Interviewer: This site mixes hydrophobic side chains with charged ones, across helix, strand and loop. A binder has to cover the greasy parts while leaving polar groups either a partner or access to water. The target is the Peptidase S24/S26A/S26B/S26C domain-containing protein from Halobacteriovorax marinus, and the binder is a 67-residue minibinder.

The target sequence: MNIQNNEIDLGMAKKLLSSKGEFEINILSNSMSPLFKKGDRLKIIEVKEDLKRYDIIVFLRDGKFVVHYIWRINGVSKKSFITRSLENPHEDELPVQKSEVLGILKDVQLSMSKKIYLSLRYGI

The starting binder: MSETAEARVFRRYLRAFVEGGDDAARAIMADPENRAIMPNGLADHPPREVVARMSDRYDPFFRLRAV

How is each mutant judged?

Designer: Every structure and effect comes from a computed prediction of the interface, not from measurement. Each mutant is made from the current lead and compared with it. At first that is the starting design, which has no reliable placement on the target.

Interviewer: What does R63→L + R65→L do, in a binder loop and the adjoining strand?

Designer: It comes out behind in the prediction. Two positive charges give way to hydrophobic side chains, but neither version docks convincingly, so no contact explains the loss.

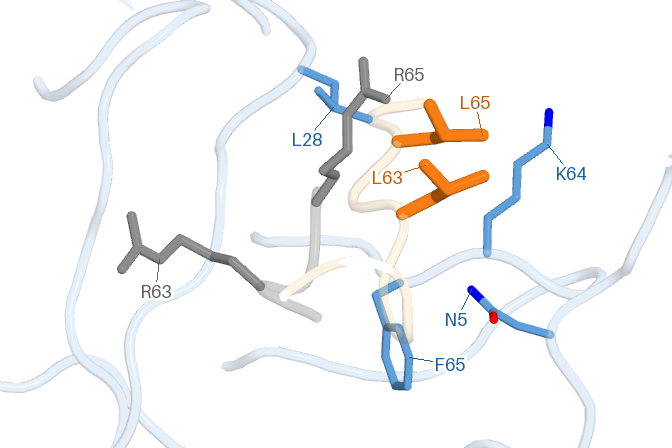
R63→L + R65→L near target N5, L28, K64 and F65, with the old binder laid onto the new pose, old side chains gray, new ones orange and target residues blue. These views use one predicted model apiece and draw its polar contacts as dashes; the text follows the consensus of the predictions, so the two can differ.

Interviewer: And D56→P, in the binder's fourth helix?

Designer: That is expected to hurt. Proline lacks the backbone NH that a helix uses for hydrogen bonding, a possible cause, though the placement remains uncertain.

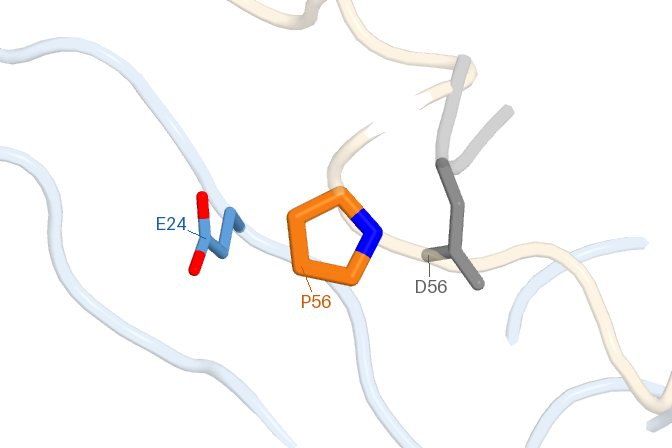
D56→P beside target E24, with the old binder laid onto the new pose.

Interviewer: What about reversing a charge in the first helix with R15→E?

Designer: The prediction puts it behind too. There is still no trustworthy pose, so I can't tie the result to any target charge.

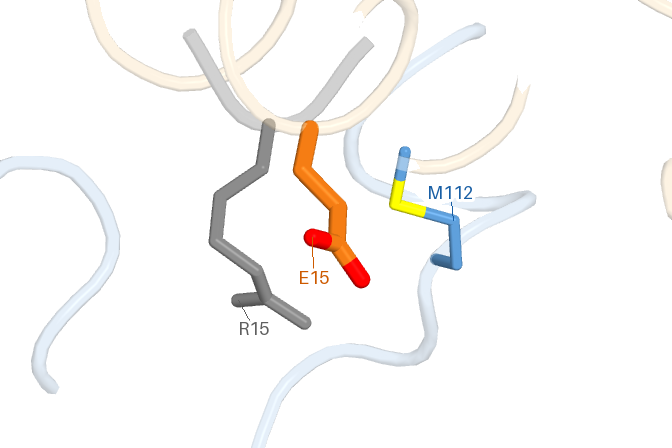
R15→E beside target M112, with the old binder overlaid on the new pose.

Interviewer: How does R15→K + F17→Y fare, in the same helix?

Designer: The pair is expected to hurt, and the starting design stays. Lysine keeps the charge and tyrosine adds a hydroxyl to the ring, but I have no dependable contacts and can't separate their effects.

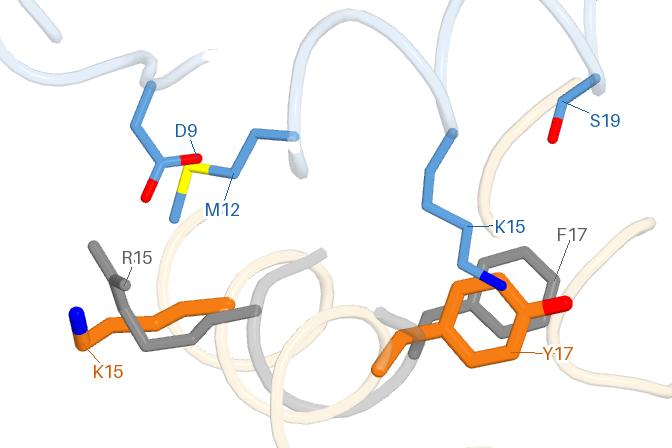
R15→K + F17→Y with target D9, M12, K15 and S19.

Interviewer: And V18→A, just along that helix?

Designer: This mutant comes out ahead in the prediction and becomes the current lead. The binder now takes a definite position, with A18 against M12 and K15 of the target helix. Alanine is smaller than valine and more comfortable in a helix, so it may allow a closer approach or steady the binder's fold.

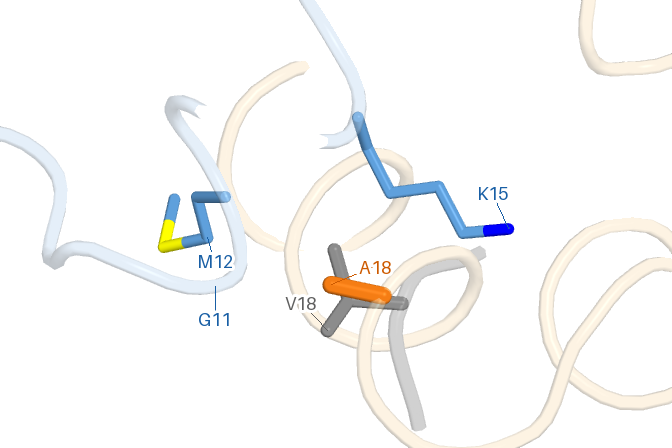
V18→A with target G11, M12 and K15.

Interviewer: What happens with R63→S + V67→I, in the loop and at the strand's end?

Designer: The prediction is about level, so neither is kept. Binder R63 lies against target N26, uncomfortably near the positive target R41. Serine removes that repulsion but only grazes target F23, N26 and R41, and binder R48 loses its contact with target S19. At binder position 67, isoleucine does what valine does: it makes backbone hydrogen bonds with target F65 and V67 and rests on target V66.

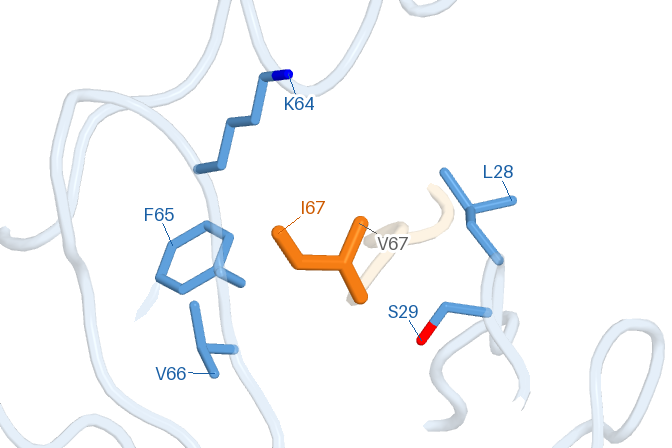
V67→I with target L28, S29, K64, F65 and V66.

Interviewer: What about L14→I, in the first helix?

Designer: It falls far behind in the prediction. Binder L14 nestles among target I8, M12, K15 and L16, and with isoleucine the binder has no reliable placement. The two are isomers, but isoleucine branches next to the backbone, which probably suits this helical packing less well.

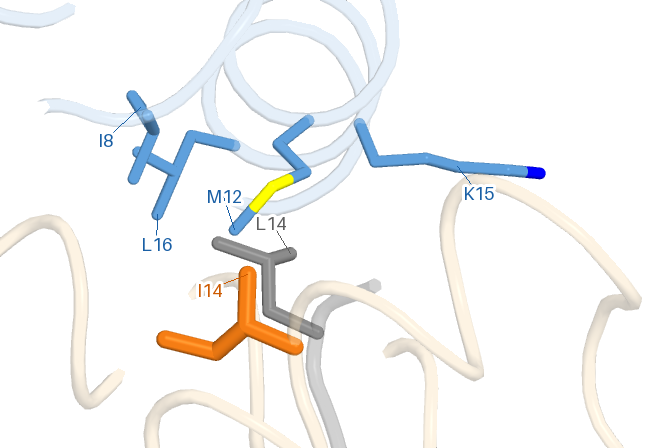
L14→I laid onto the earlier pose, with target I8, M12, K15 and L16.

Interviewer: And a polar end to the strand, V67→N?

Designer: Essentially no change is predicted, and valine stays. Asparagine gives up the packing against target V66 but keeps the backbone hydrogen bonds to target F65 and V67. Together with the isoleucine mutant, that suggests this position works mainly through its backbone.

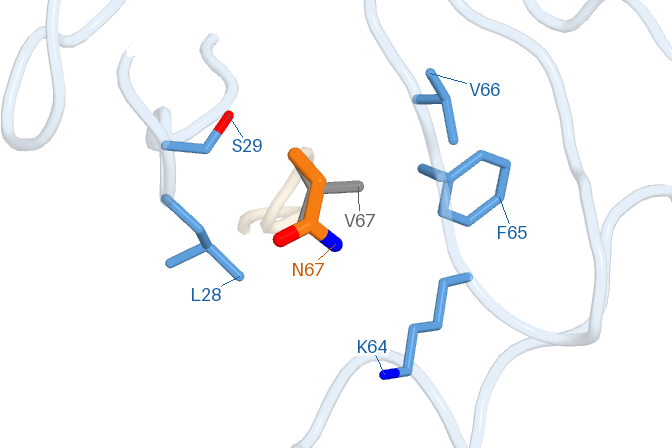
V67→N with target L28, S29, K64, F65 and V66.

Interviewer: What does L64→I do, earlier in the strand?

Designer: It is expected to help greatly, and it joins V18→A in the current lead. Both side chains pack against target I8, F23, I25 and F65, with a backbone hydrogen bond to target N26, so the partners alone don't explain the gain. Branching next to the backbone favors strands, and may hold this one in shape for pairing.

Elsewhere, binder A18 gains target G11, binder A52 reaches target S19, and binder S55 hydrogen bonds to target K20, while binder R63 stops packing against target N26. The same swap thus has opposite predicted effects at a helix position and a strand position.

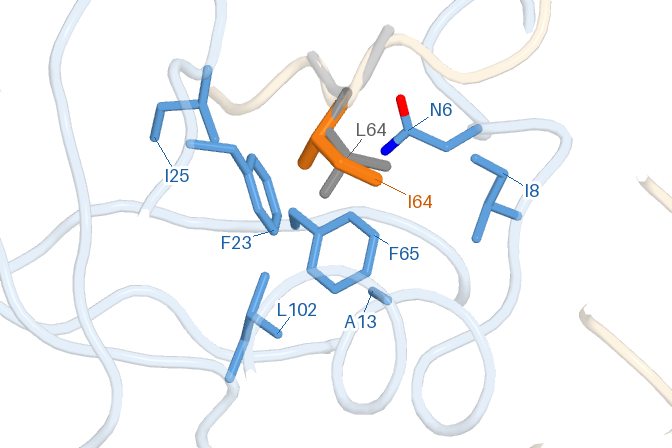
L64→I with target I8, A13, F23, I25 and F65.

Interviewer: How about F61→P, in the loop before the strand?

Designer: The prediction puts it far behind. Binder F61 only brushes target I8, and proline makes no lasting contact, but the bond from binder S55 to target K20 also disappears. Proline's restricted backbone may reshape the link between helix and strand, or the ring may be missed within the binder.

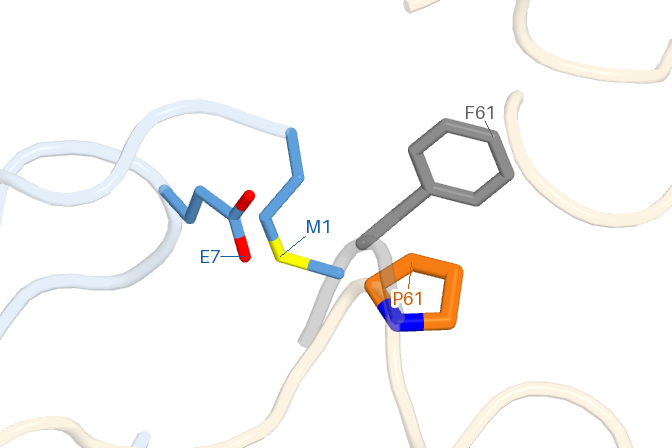
F61→P with target M1 and E7.

Interviewer: And R48→T + Y58→H, both in the fourth helix?

Designer: Together they come out ahead in the prediction, and both are carried forward. Binder R48 hydrogen bonds to the backbone of target S18 and lies against target S19; the shorter, neutral threonine keeps only the S19 contact. Position 58 has no consistent target partner either way. Meanwhile binder R63 gains a hydrogen bond to target N26, binder I64 adds target A13, and binder A52 loses target S19. The interface may settle a little differently, but neither mutation can take the credit alone.

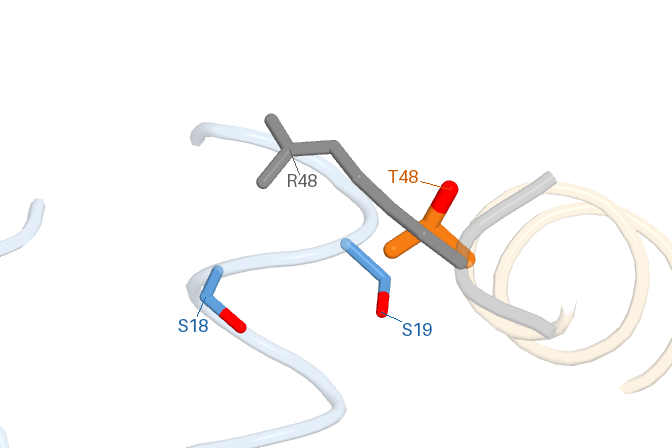
R48→T with target S18 and S19.

Interviewer: What does S55→V do, in that same helix?

Designer: It is expected to hurt badly. The serine hydrogen bonds to target K20, whereas valine has no hydroxyl to offer, and the docking becomes uncertain. A branched hydrophobic group is plausibly a poor neighbor for that lysine's charged tip.

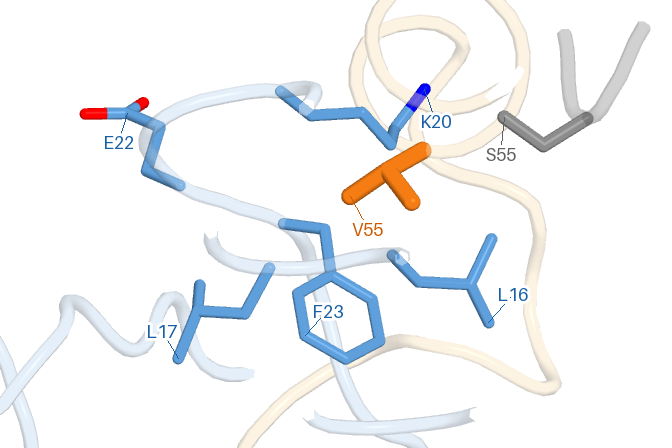
S55→V laid onto the earlier pose, with target L16, L17, K20, E22 and F23.

Interviewer: And A7→V, in the first helix?

Designer: That lands far behind in the prediction. Binder A7 has no regular contact with the target, yet with valine the complex loses its defined pose. The contacts don't explain this; perhaps the extra bulk disturbs the binder's own packing.

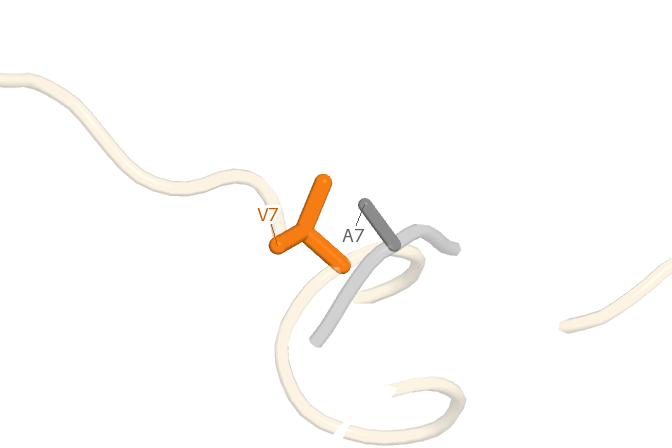
A7→V laid onto the earlier pose, with no target residue close enough to draw.

Interviewer: How does F61→P fare now that the current lead carries T48 and H58?

Designer: It again comes out behind in the prediction, though less severely. A glancing contact with target N6 and I8 becomes one with target E7. Binder R63 gains a salt bridge to target E24 and packing against target N26, so added contacts need not mean a better design. The loop's shape may matter more.

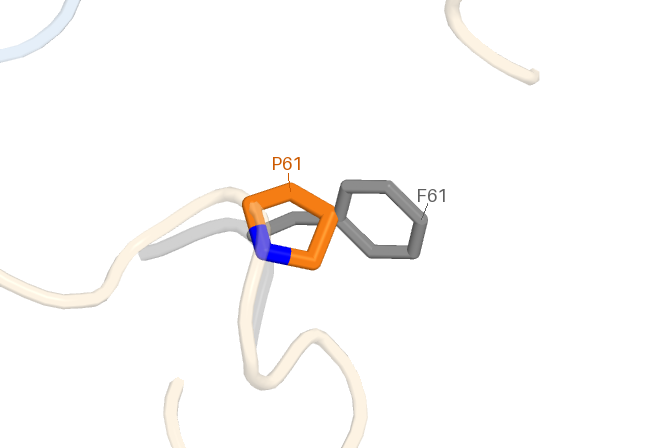
F61→P, with no target residue near enough to be shown.

Interviewer: What about T48→K, in the fourth helix?

Designer: A large setback is predicted. Threonine sits against target S19, and with the long, positive lysine the binder is no longer placed with confidence. That leaves no new contacts to show why.

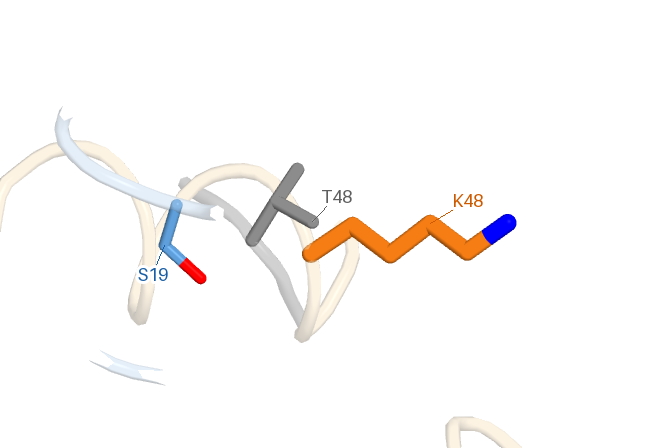
T48→K laid onto the earlier pose, beside target S19.

Interviewer: And the combination T48→K + F61→P?

Designer: This too is expected to hurt greatly. In the current lead, T48 meets target S19 and F61 skims target N6 and I8, while the mutant has no dependable pose. Each mutation is unfavorable alone, and neither compensates for the other.

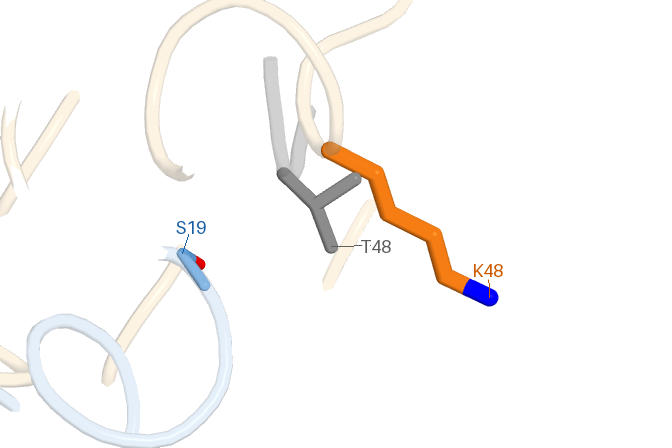
T48→K in the double mutant, laid onto the earlier pose beside target S19.

Interviewer: What happens with N40→A + T48→K, which pairs the lysine with a different loop mutation?

Designer: It comes out about even in the prediction, so the current lead stays. Here K48 rests on target S19 just as threonine does, and position 40 has no stable target contact before or after. Comparison with T48→K alone suggests that N40→A offsets the penalty, though the contacts don't say how. Lysine's cost at position 48 therefore seems to depend on the rest of the binder.

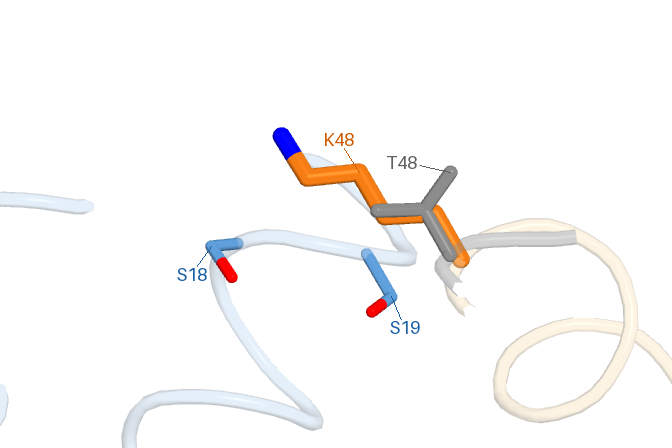
T48→K with target S18 and S19.

Interviewer: Which design is best overall?

Designer: The one carrying V18→A + R48→T + Y58→H + L64→I. It comes out far ahead of the start in the prediction, with a confidently modelled interface.

Its sequence: MSETAEARVFRRYLRAFAEGGDDAARAIMADPENRAIMPNGLADHPPTEVVARMSDRHDPFFRIRAV

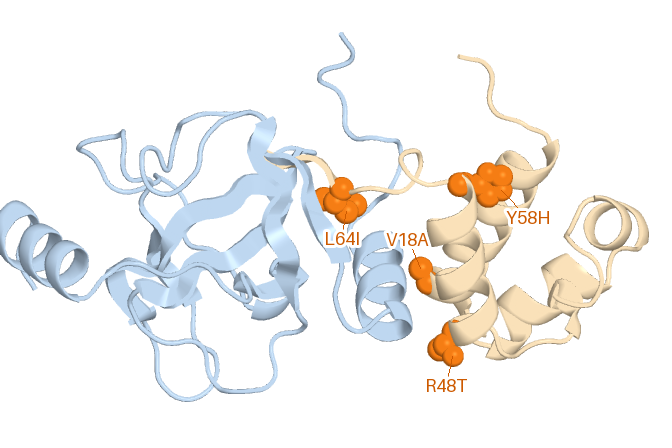
The whole final complex, with the target pale blue, the binder pale orange and side chains that differ from the start as orange spheres.

Interviewer: So what does this target want from a binder?

Designer: The predictions favor a short paired strand supported by helices. Binder I64 and A66 make backbone hydrogen bonds with target N26, A66 also with target L28, and binder V67 with target F65 and V67. Position 64 does better with isoleucine than leucine, packed among target I8, A13, F23, I25 and F65, while position 67 tolerates hydrophobic or polar side chains.

Against the target helix, they favor leucine at binder position 14, on target M12 and L16, and a small alanine at 18, on target G11 and M12. Binder F17 covers target K15, and binder V51 meets target L16 and S19. Target K20 gets polar partners, a hydrogen bond from binder S55 and a salt bridge from binder D56. Threonine at binder position 48 sits on target S19, though its benefit appears only alongside H58.

The predictions argue against putting side chains that branch next to the backbone at binder helix positions 7, 14, 18 and 55, against proline at 56 or 61, and against lysine at 48 without N40→A. Positions 7 and 61 hardly meet the target, so the favored design probably depends on preserving the binder's own shape as well as its contacts.